# A nanobody interface on sorbitol-6-phosphate 2-dehydrogenase

This site on sorbitol-6-phosphate 2-dehydrogenase from Enterobacteriaceae mixes aromatic rings, charged side chains and exposed backbone across helices and loops. The chemical problem is to cover its nonpolar surface without stripping water from polar groups that then find no partner.

The target sequence is: MDQATKWLDLSGKVVIVTGGSMGLGEKMVENLHANGATVVYADLSPNQTFSQCDDITFIKCDVTDKKKLKT

The starting nanobody (VHH) is: QVKLQESGGGLVQPGGSLRLSCASSVPISRFRRMGWYRQAPGKQRELVAGISFFGLTIYADSVKGRFTISRDDAKNTVFLQMNSLTTEDTAVYYCNALEVRNGRSYDYWGQGTQVTVSS

Predicted complex (target, then binder):
């Protein structure tokens, strides 16, 4: 049995993805959404494809600014 | 009412091909993902292939390179193209879809279609 190939159950969870508009971050947003999560992604500009989903929310953030990434 | 109806199962020889279809009574754009599971006698049901709302696909290792999942939103249908079949692929194949509404998940299942790979 291929037990490594399973959907996760992320319904009811909110997940934040930095750098989510393109590349690996975009794939992470898509995967988390497919697993049922509400996704908030931060980037310099939104991904227009995600705007058709109420459960995916954009926050504008300069993810390359080291001061903003430190807390 | 969400209903999923599978078709395309049957008897096929090893090395053969089948194409399964899963027709939805509602637009498939409502679902976060759709996919195919299978269950052989005496075994647990396992995920075979999945496709997300955005077209992201996943496959069980045992079917990679042989099976292809696809969706046709205009027909409200998801397909599973199965090539190079072996006896290990014999199972009931179930269509599944996930919908999330108001933070709650709803899983929908078809009744299944039998695939038998035998000489």
């Amino acid at each position: 049995m291929d037990q490594a190939t399973k959907w996760l159950d992320l319904s009811g969870k909110v997940v934040i993805v930095t750098g989510g508009s393109m590349g690996l971050g975009e794939k992470m947003v898509e995967n988390l959404h497919a697993n049922g999560a509400t996704v908030v992604y931060a980037d310099l500009s939104p991904n227009q494809t995600f705007s058709q989903c109420d459960d995916i929310t954009f926050i504008k953030c300069d993810v390359t600014d080291k001061k903003k990434l430190k807390t | 009412q969400v209903k999923l109806q599978e078709s395309g199962g049957g008897l096929v020889q090893p090395g053969g091909s089948l194409r399964l279809s899963c027709a939805s009574s509602v637009p498939i754009s409502r679902f976060r993902r759709m996919g195919w599971y299978r269950q052989a006698p005496g075994k647990q049901r396992e995920l075979v292939a999945g496709i997300s709302f955005f077209g992201l696909t996943i496959y069980a290792d045992s079917v990679k390179g042989r099976f292809t999942i696809s969706r046709d939103d205009a027909k409200n249908t998801v397909f599973l193209q199965m090539n190079s079949l072996t006896t290990e692929d014999t199972a009931v194949y179930y269509c599944n879809a996930l919908e999330v509404r108001n933070g709650r998940s709803y899983d929908y299942w078809g009744q299944g279609t039998q695939v038998t790979v035998s000489s």

Numbering is sequential along each chain rather than following an antibody scheme. Nothing here is measured in a laboratory: both the structures and the effects of the swaps are computed.

At the outset, the binder's CDR1 uses Arg32 to form a salt bridge with target Asp55, while Arg33 lies against target Trp7. In CDR2, Phe54 sits among target Glu30, His33, Thr49, Phe50, Cys53 and Ile56. Every swap is made in the binder, on the best design so far, called the parent sequence.

## The surface around target His33 and Gly36

Placed in the starting sequence, Ile28Leu and Val100Leu shift predicted binding unfavorably. Position 28 in CDR1 makes no lasting contact with either side chain. In CDR3, Val100 only grazes target Gly36 and Asp55, whereas leucine rests on Ser11 and Gly36. Binder Ser105, however, loses its hydrogen bond to target Ser11, which may outweigh the added packing.

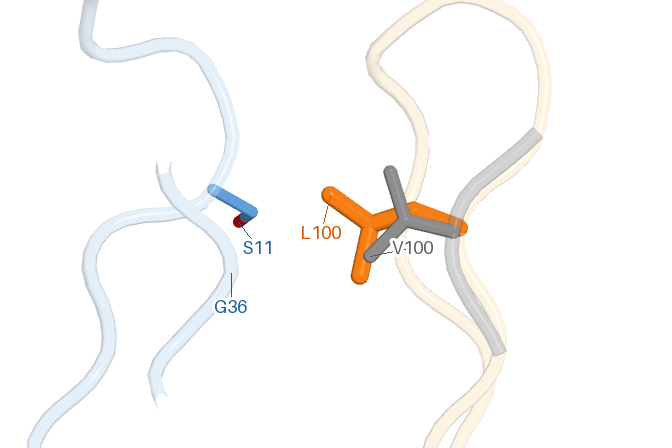
Val100Leu beside target Ser11 and Gly36, with the old side chain gray, the new one orange and target residues blue. Throughout, dashed lines are the polar contacts of just the one model drawn; the discussion ignores those that don't recur across predictions.

Arg32Tyr, Phe53Leu, Val100Leu and Asp107Glu together give what is predicted to be a better binder. Tyr32 gives up arginine's salt bridge and hydrogen bonds to lie on target His33, Ala34 and Gly36. Leu53 meets target His33 where phenylalanine met Gln52 and Cys53, Leu100 covers target Gly36 and Asp55, and Glu107 makes no steady contact. The pose shifts, adding a hydrogen bond from binder Arg33 to the backbone of target Leu8. Burying this surface may be worth more than an exposed ion pair, though no single swap can be credited. All four enter the parent sequence.

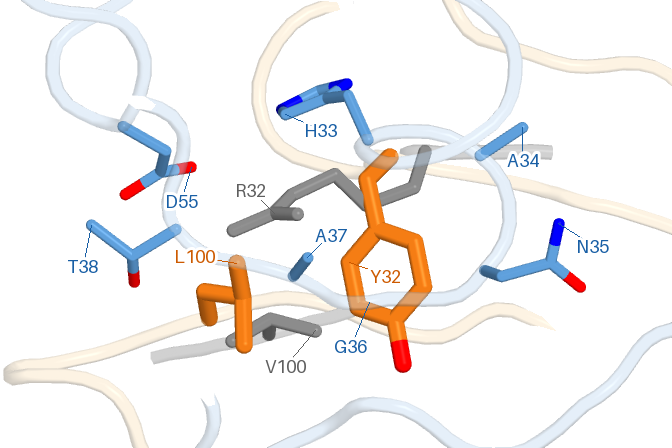
Arg32Tyr and Val100Leu near target His33, Ala34, Gly36 and Asp55.

Carrying Ile28Leu, Tyr32Arg, Leu53Lys and Glu107Asp, the binder is expected to bind worse than the parent sequence. Arg32 recovers its salt bridge and backbone hydrogen bonds, but Lys53 scarcely reaches target His33, and binder Arg33 loses its bond to target Leu8. Positions 28 and 107 still lack steady contacts. The restored polar network apparently does not make up for these losses.

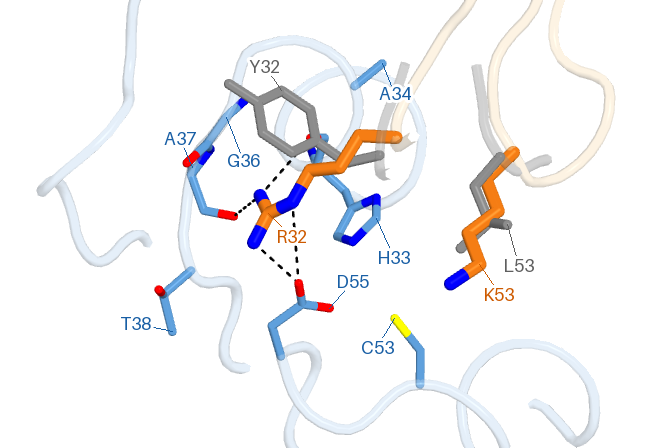
Tyr32Arg and Leu53Lys near target His33, Gly36, Cys53 and Asp55.

## CDR2 and the CDR3 loop

Relative to the parent sequence, Ile51Pro with Ser52Ala greatly weakens the predicted association, leaving no reliable pose. In the parent, Ile51 brushes target Trp7 and Ser52 rests on target Ala34. Proline removes a backbone hydrogen-bond donor and could distort the base of CDR2.

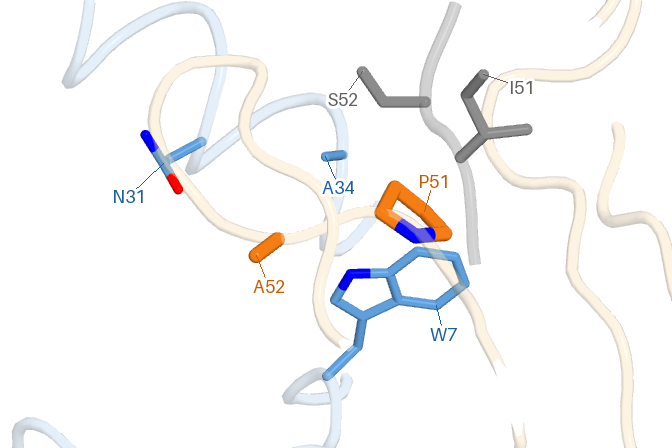
Ile51Pro and Ser52Ala overlaid on the parent's pose, near target Trp7, Asn31 and Ala34.

Leu100Gly, Arg104Glu and Ser105Asp move predicted binding sharply in the unfavorable direction. Glycine forfeits leucine's packing on target Gly36 and Asp55. Glu104, like the arginine before it, has no steady partner, while Asp105 rests on target Ser11 and brings negative charge close to Asp9. The backbone hydrogen bond between binder Gly103 and target Gly12 also disappears. Lost packing and repulsion plausibly both contribute.

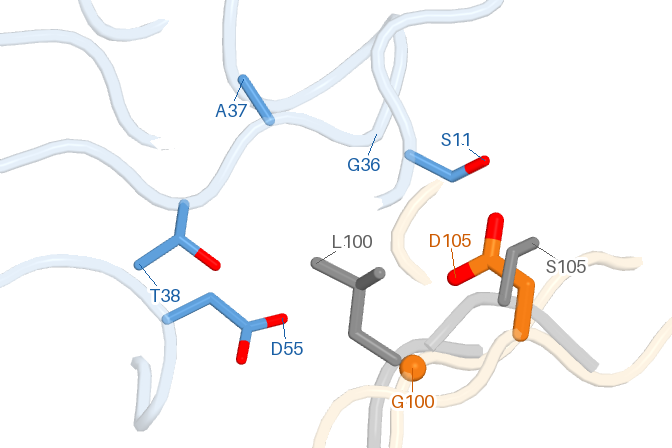
Leu100Gly and Ser105Asp near target Ser11, Gly36 and Asp55.

The design with Ile58Leu and Gly103Thr is probably a better binder, according to the prediction. Leu58 keeps isoleucine's contact with target Trp7 but not Lys6. Thr103 retains the backbone hydrogen bond to target Gly12 and adds packing on Gly12 and Thr38, which glycine has no side chain to supply. That addition may explain the gain. Both swaps are carried forward.

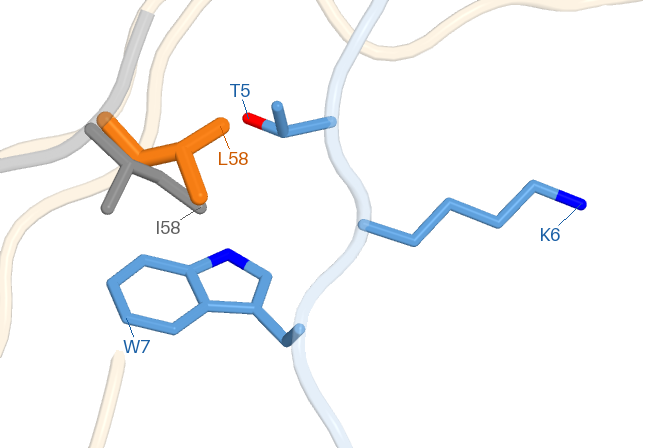
Ile58Leu beside target Thr5, Lys6 and Trp7.

With Leu58Ile and Asn102Glu, the binder is modelled to bind far worse than the parent sequence, and its placement becomes uncertain. Isoleucine has already been accommodated against target Trp7, so suspicion falls on the new charge in CDR3. Asn102 has no steady contact, however, and the contacts offer no explanation.

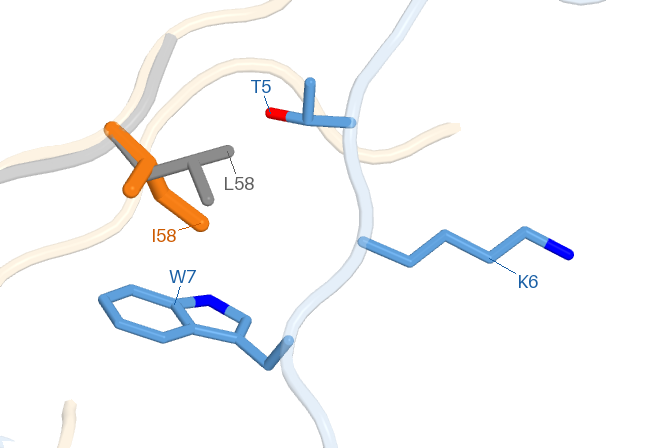
Leu58Ile overlaid on the parent's pose, beside target Lys6 and Trp7.

Leu100Thr, Thr103Gly and Glu107Asp weaken the computed association. Thr100 only skims the target's Gly36 and Asp55, and Gly103 loses both the packing and the backbone bond at target Gly12. Position 107 remains without a partner. Smaller side chains seem to loosen CDR3 at two points.

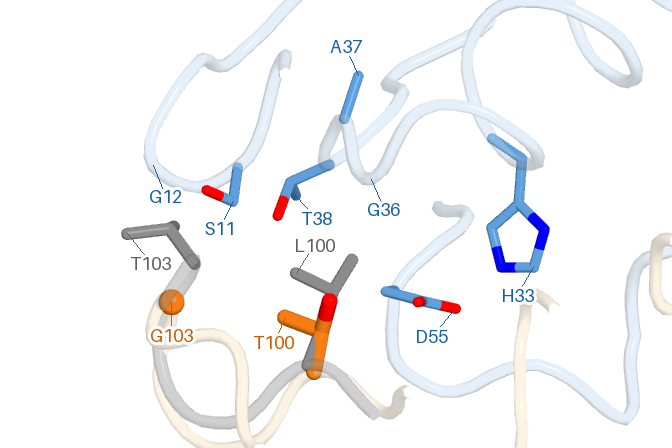
Leu100Thr and Thr103Gly near target Gly12, Gly36, Thr38 and Asp55.

Introduced into the parent sequence, Ser52Ala, Leu58Ile and Leu98Gln shift predicted binding favorably. Ala52 rests on target Ala34 as serine does, without a hydroxyl to satisfy. Ile58 regains target Lys6 alongside Trp7, and binder Arg33 again bonds to the backbone of target Leu8. Position 98 in CDR3 makes no steady contact either way. All three swaps are kept. Their tolerance here suggests that Pro51 and Glu102 are responsible for the earlier losses of pose.

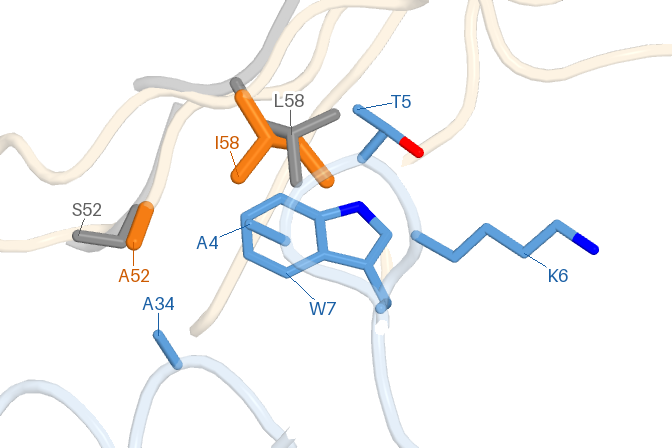
Ser52Ala and Leu58Ile near target Lys6, Trp7 and Ala34.

## Around target Trp7 and Ala34

Arg33Glu, Met34Trp and Ile58Val yield what is predicted to be a much worse binder, with no dependable pose. In the parent, Arg33 lies on target Trp7 and donates hydrogen bonds to the backbone of Leu8 and Ala34, which glutamate's side chain cannot do. Tryptophan also adds bulk where Met34 just touches target Trp7, and valine shortens the reach of position 58.

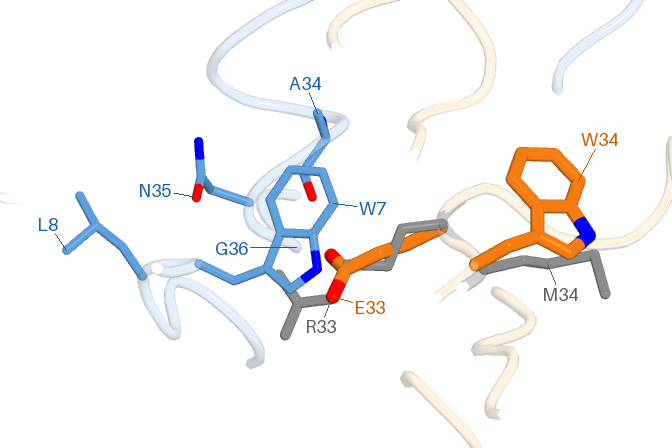
Arg33Glu and Met34Trp overlaid on the parent's pose, near target Trp7, Leu8 and Ala34.

Carrying Arg33Trp, Ile51Val, Leu56Thr and Tyr59His, the nanobody is expected to bind far worse than the parent sequence. No convincing complex emerges. The three replaced CDR2 residues touch the target only lightly, so Arg33 is the likeliest loss: an indole offers a broad face but only one hydrogen-bond donor.

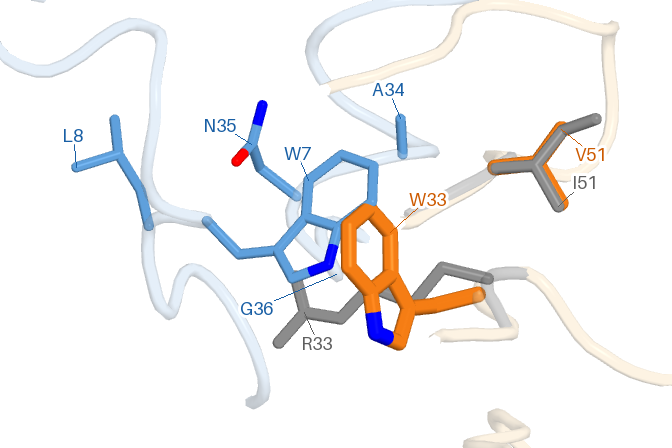
Arg33Trp and Ile51Val overlaid on the parent's pose, near target Trp7, Leu8 and Ala34.

Relative to the parent sequence, Tyr32Leu, Gly50Trp, Phe54Tyr and Leu100Phe severely weaken the predicted association, and the pose is unresolved. The swaps remove a ring from target His33, add a hydroxyl in the niche beside target Phe50, and add bulk near target Trp7 and Gly36. Any of these could be responsible.

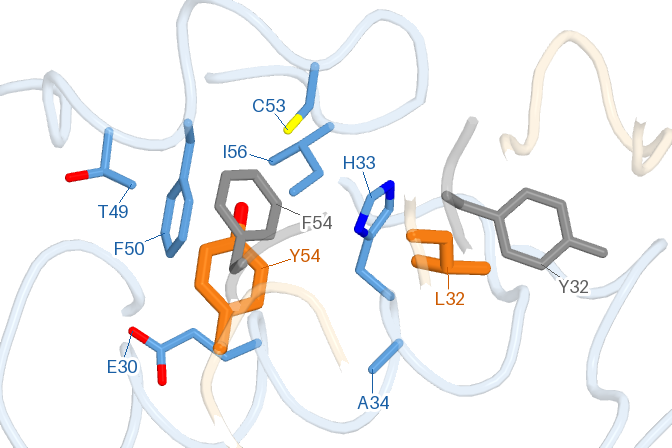
Tyr32Leu and Phe54Tyr near target Glu30, His33, Phe50 and Ile56.

Arg33Lys, Ile58His and Leu100Phe shift predicted binding very unfavorably, again without a trustworthy pose. Lysine keeps the charge but lacks the flat, branched group that lets arginine stack while bonding to two backbone sites. His58 puts a polar ring by target Trp7, and Phe100 may crowd target Gly36, so the cause remains open.

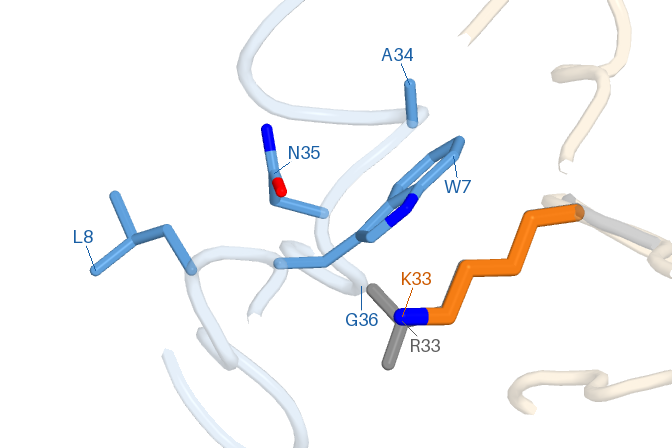
Arg33Lys near target Trp7, Leu8 and Ala34.

Gly50Asn with Ala52Lys is computed to make a much poorer binder, one that cannot be placed with confidence. The parent's Gly50 lies near target Trp7, and its Ala52 directly on target Ala34. Larger, polar side chains probably find too little room here.

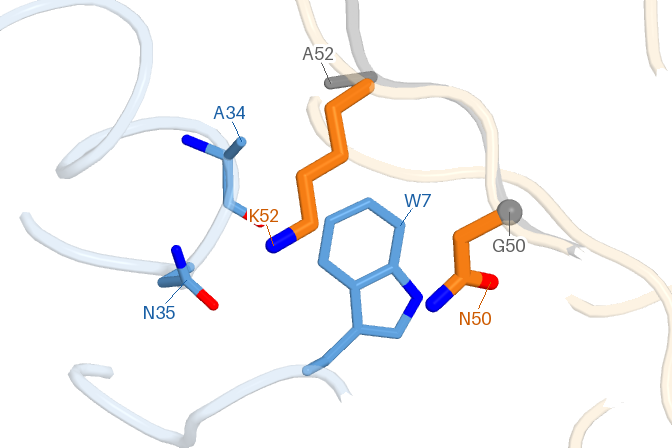
Gly50Asn and Ala52Lys overlaid on the parent's pose, near target Trp7 and Ala34.

With Arg33Val, Gly50Phe and Leu56Met, the binder is predicted to bind far worse than the parent sequence and has no settled pose. Valine cannot supply arginine's hydrogen bonds, and Phe50 may collide with target Trp7. Methionine is a milder change at a lightly engaged position.

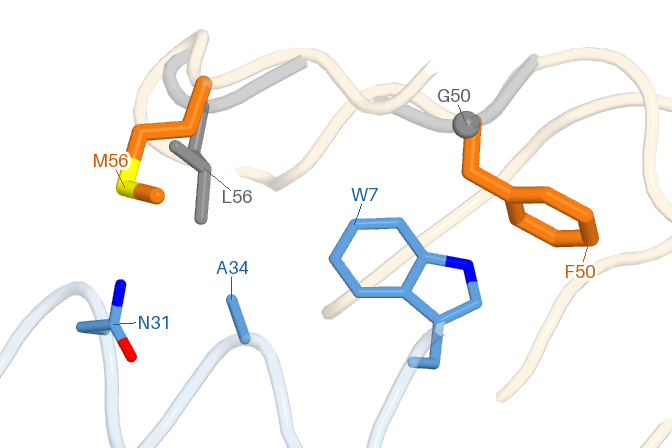
Gly50Phe and Leu56Met overlaid on the parent's pose, near target Trp7, Asn31 and Ala34.

## The target's strands and adjoining loops

Arg33Tyr, Phe54Tyr, Ile58Tyr and Leu100Ile greatly weaken the modelled association. The binder adopts a different pose, with Tyr33 and Tyr58 on target Lys60 and Cys61, Tyr54 on target Ile16, and Ile100 on target Val14, Thr38 and Val40. These contacts apparently compensate poorly for leaving the target's Trp7 and His33.

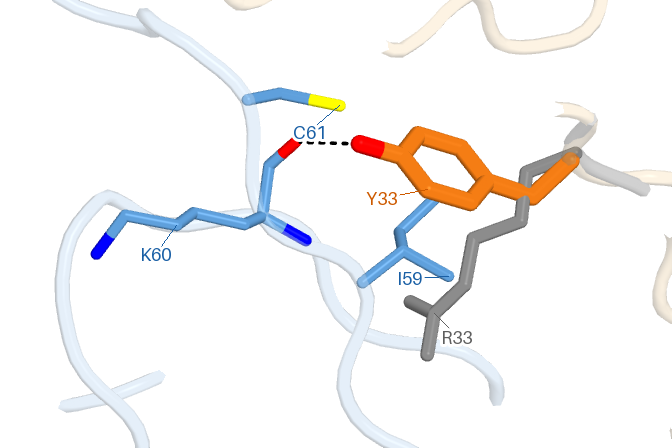
Arg33Tyr beside target Ile59, Lys60 and Cys61, with the parent laid onto the new pose.

Placed in the parent sequence, Leu100Met and Thr103Ser cause a large unfavorable shift in predicted binding. Methionine keeps leucine's partners and adds target Ser11. Serine, lacking threonine's methyl group, loses the packing on target Gly12 and Thr38 along with the backbone bond. Binder Tyr32 also slips off target His33. Position 103 is the more visible loss, although methionine's flexibility may contribute.

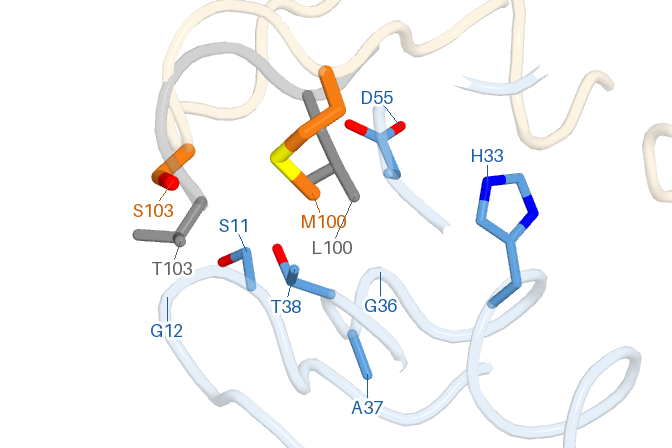
Leu100Met and Thr103Ser near target Ser11, Gly12, Gly36 and Thr38.

## What the site asks of a binder

The best design overall carries Arg32Tyr, Ser52Ala, Phe53Leu, Leu98Gln, Val100Leu, Gly103Thr and Asp107Glu. It is predicted to bind far better than the start, with a confidently modelled interface.

Its sequence is: QVKLQESGGGLVQPGGSLRLSCASSVPISRFYRMGWYRQAPGKQRELVAGIALFGLTIYADSVKGRFTISRDDAKNTVFLQMNSLTTEDTAVYYCNAQELRNTRSYEYWGQGTQVTVSS

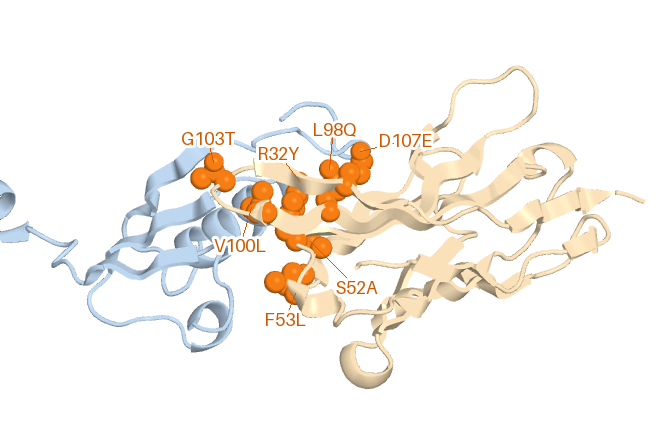
The final complex, with the target pale blue, the binder pale orange and side chains that differ from the start as orange spheres.

The predictions favor close packing around target His33 and Gly36, supplied by an aromatic ring at binder position 32, leucines at 53 and 100, and Phe54 in its niche. Around target Trp7 and Ala34, they favor arginine at binder position 33 to stack and bond to backbone, a branched aliphatic residue at 58, and small residues at 50 and 52. Threonine at 103 suits target Gly12 and Thr38, pairing a backbone hydrogen bond with packing.

Because the swaps come in groups, these preferences are inferences. The predictions argue against replacing binder Arg33, enlarging Gly50, putting proline at 51 or lysine at 52 or 53, shrinking Leu100 or Thr103, and adding acidic side chains along positions 102 to 105.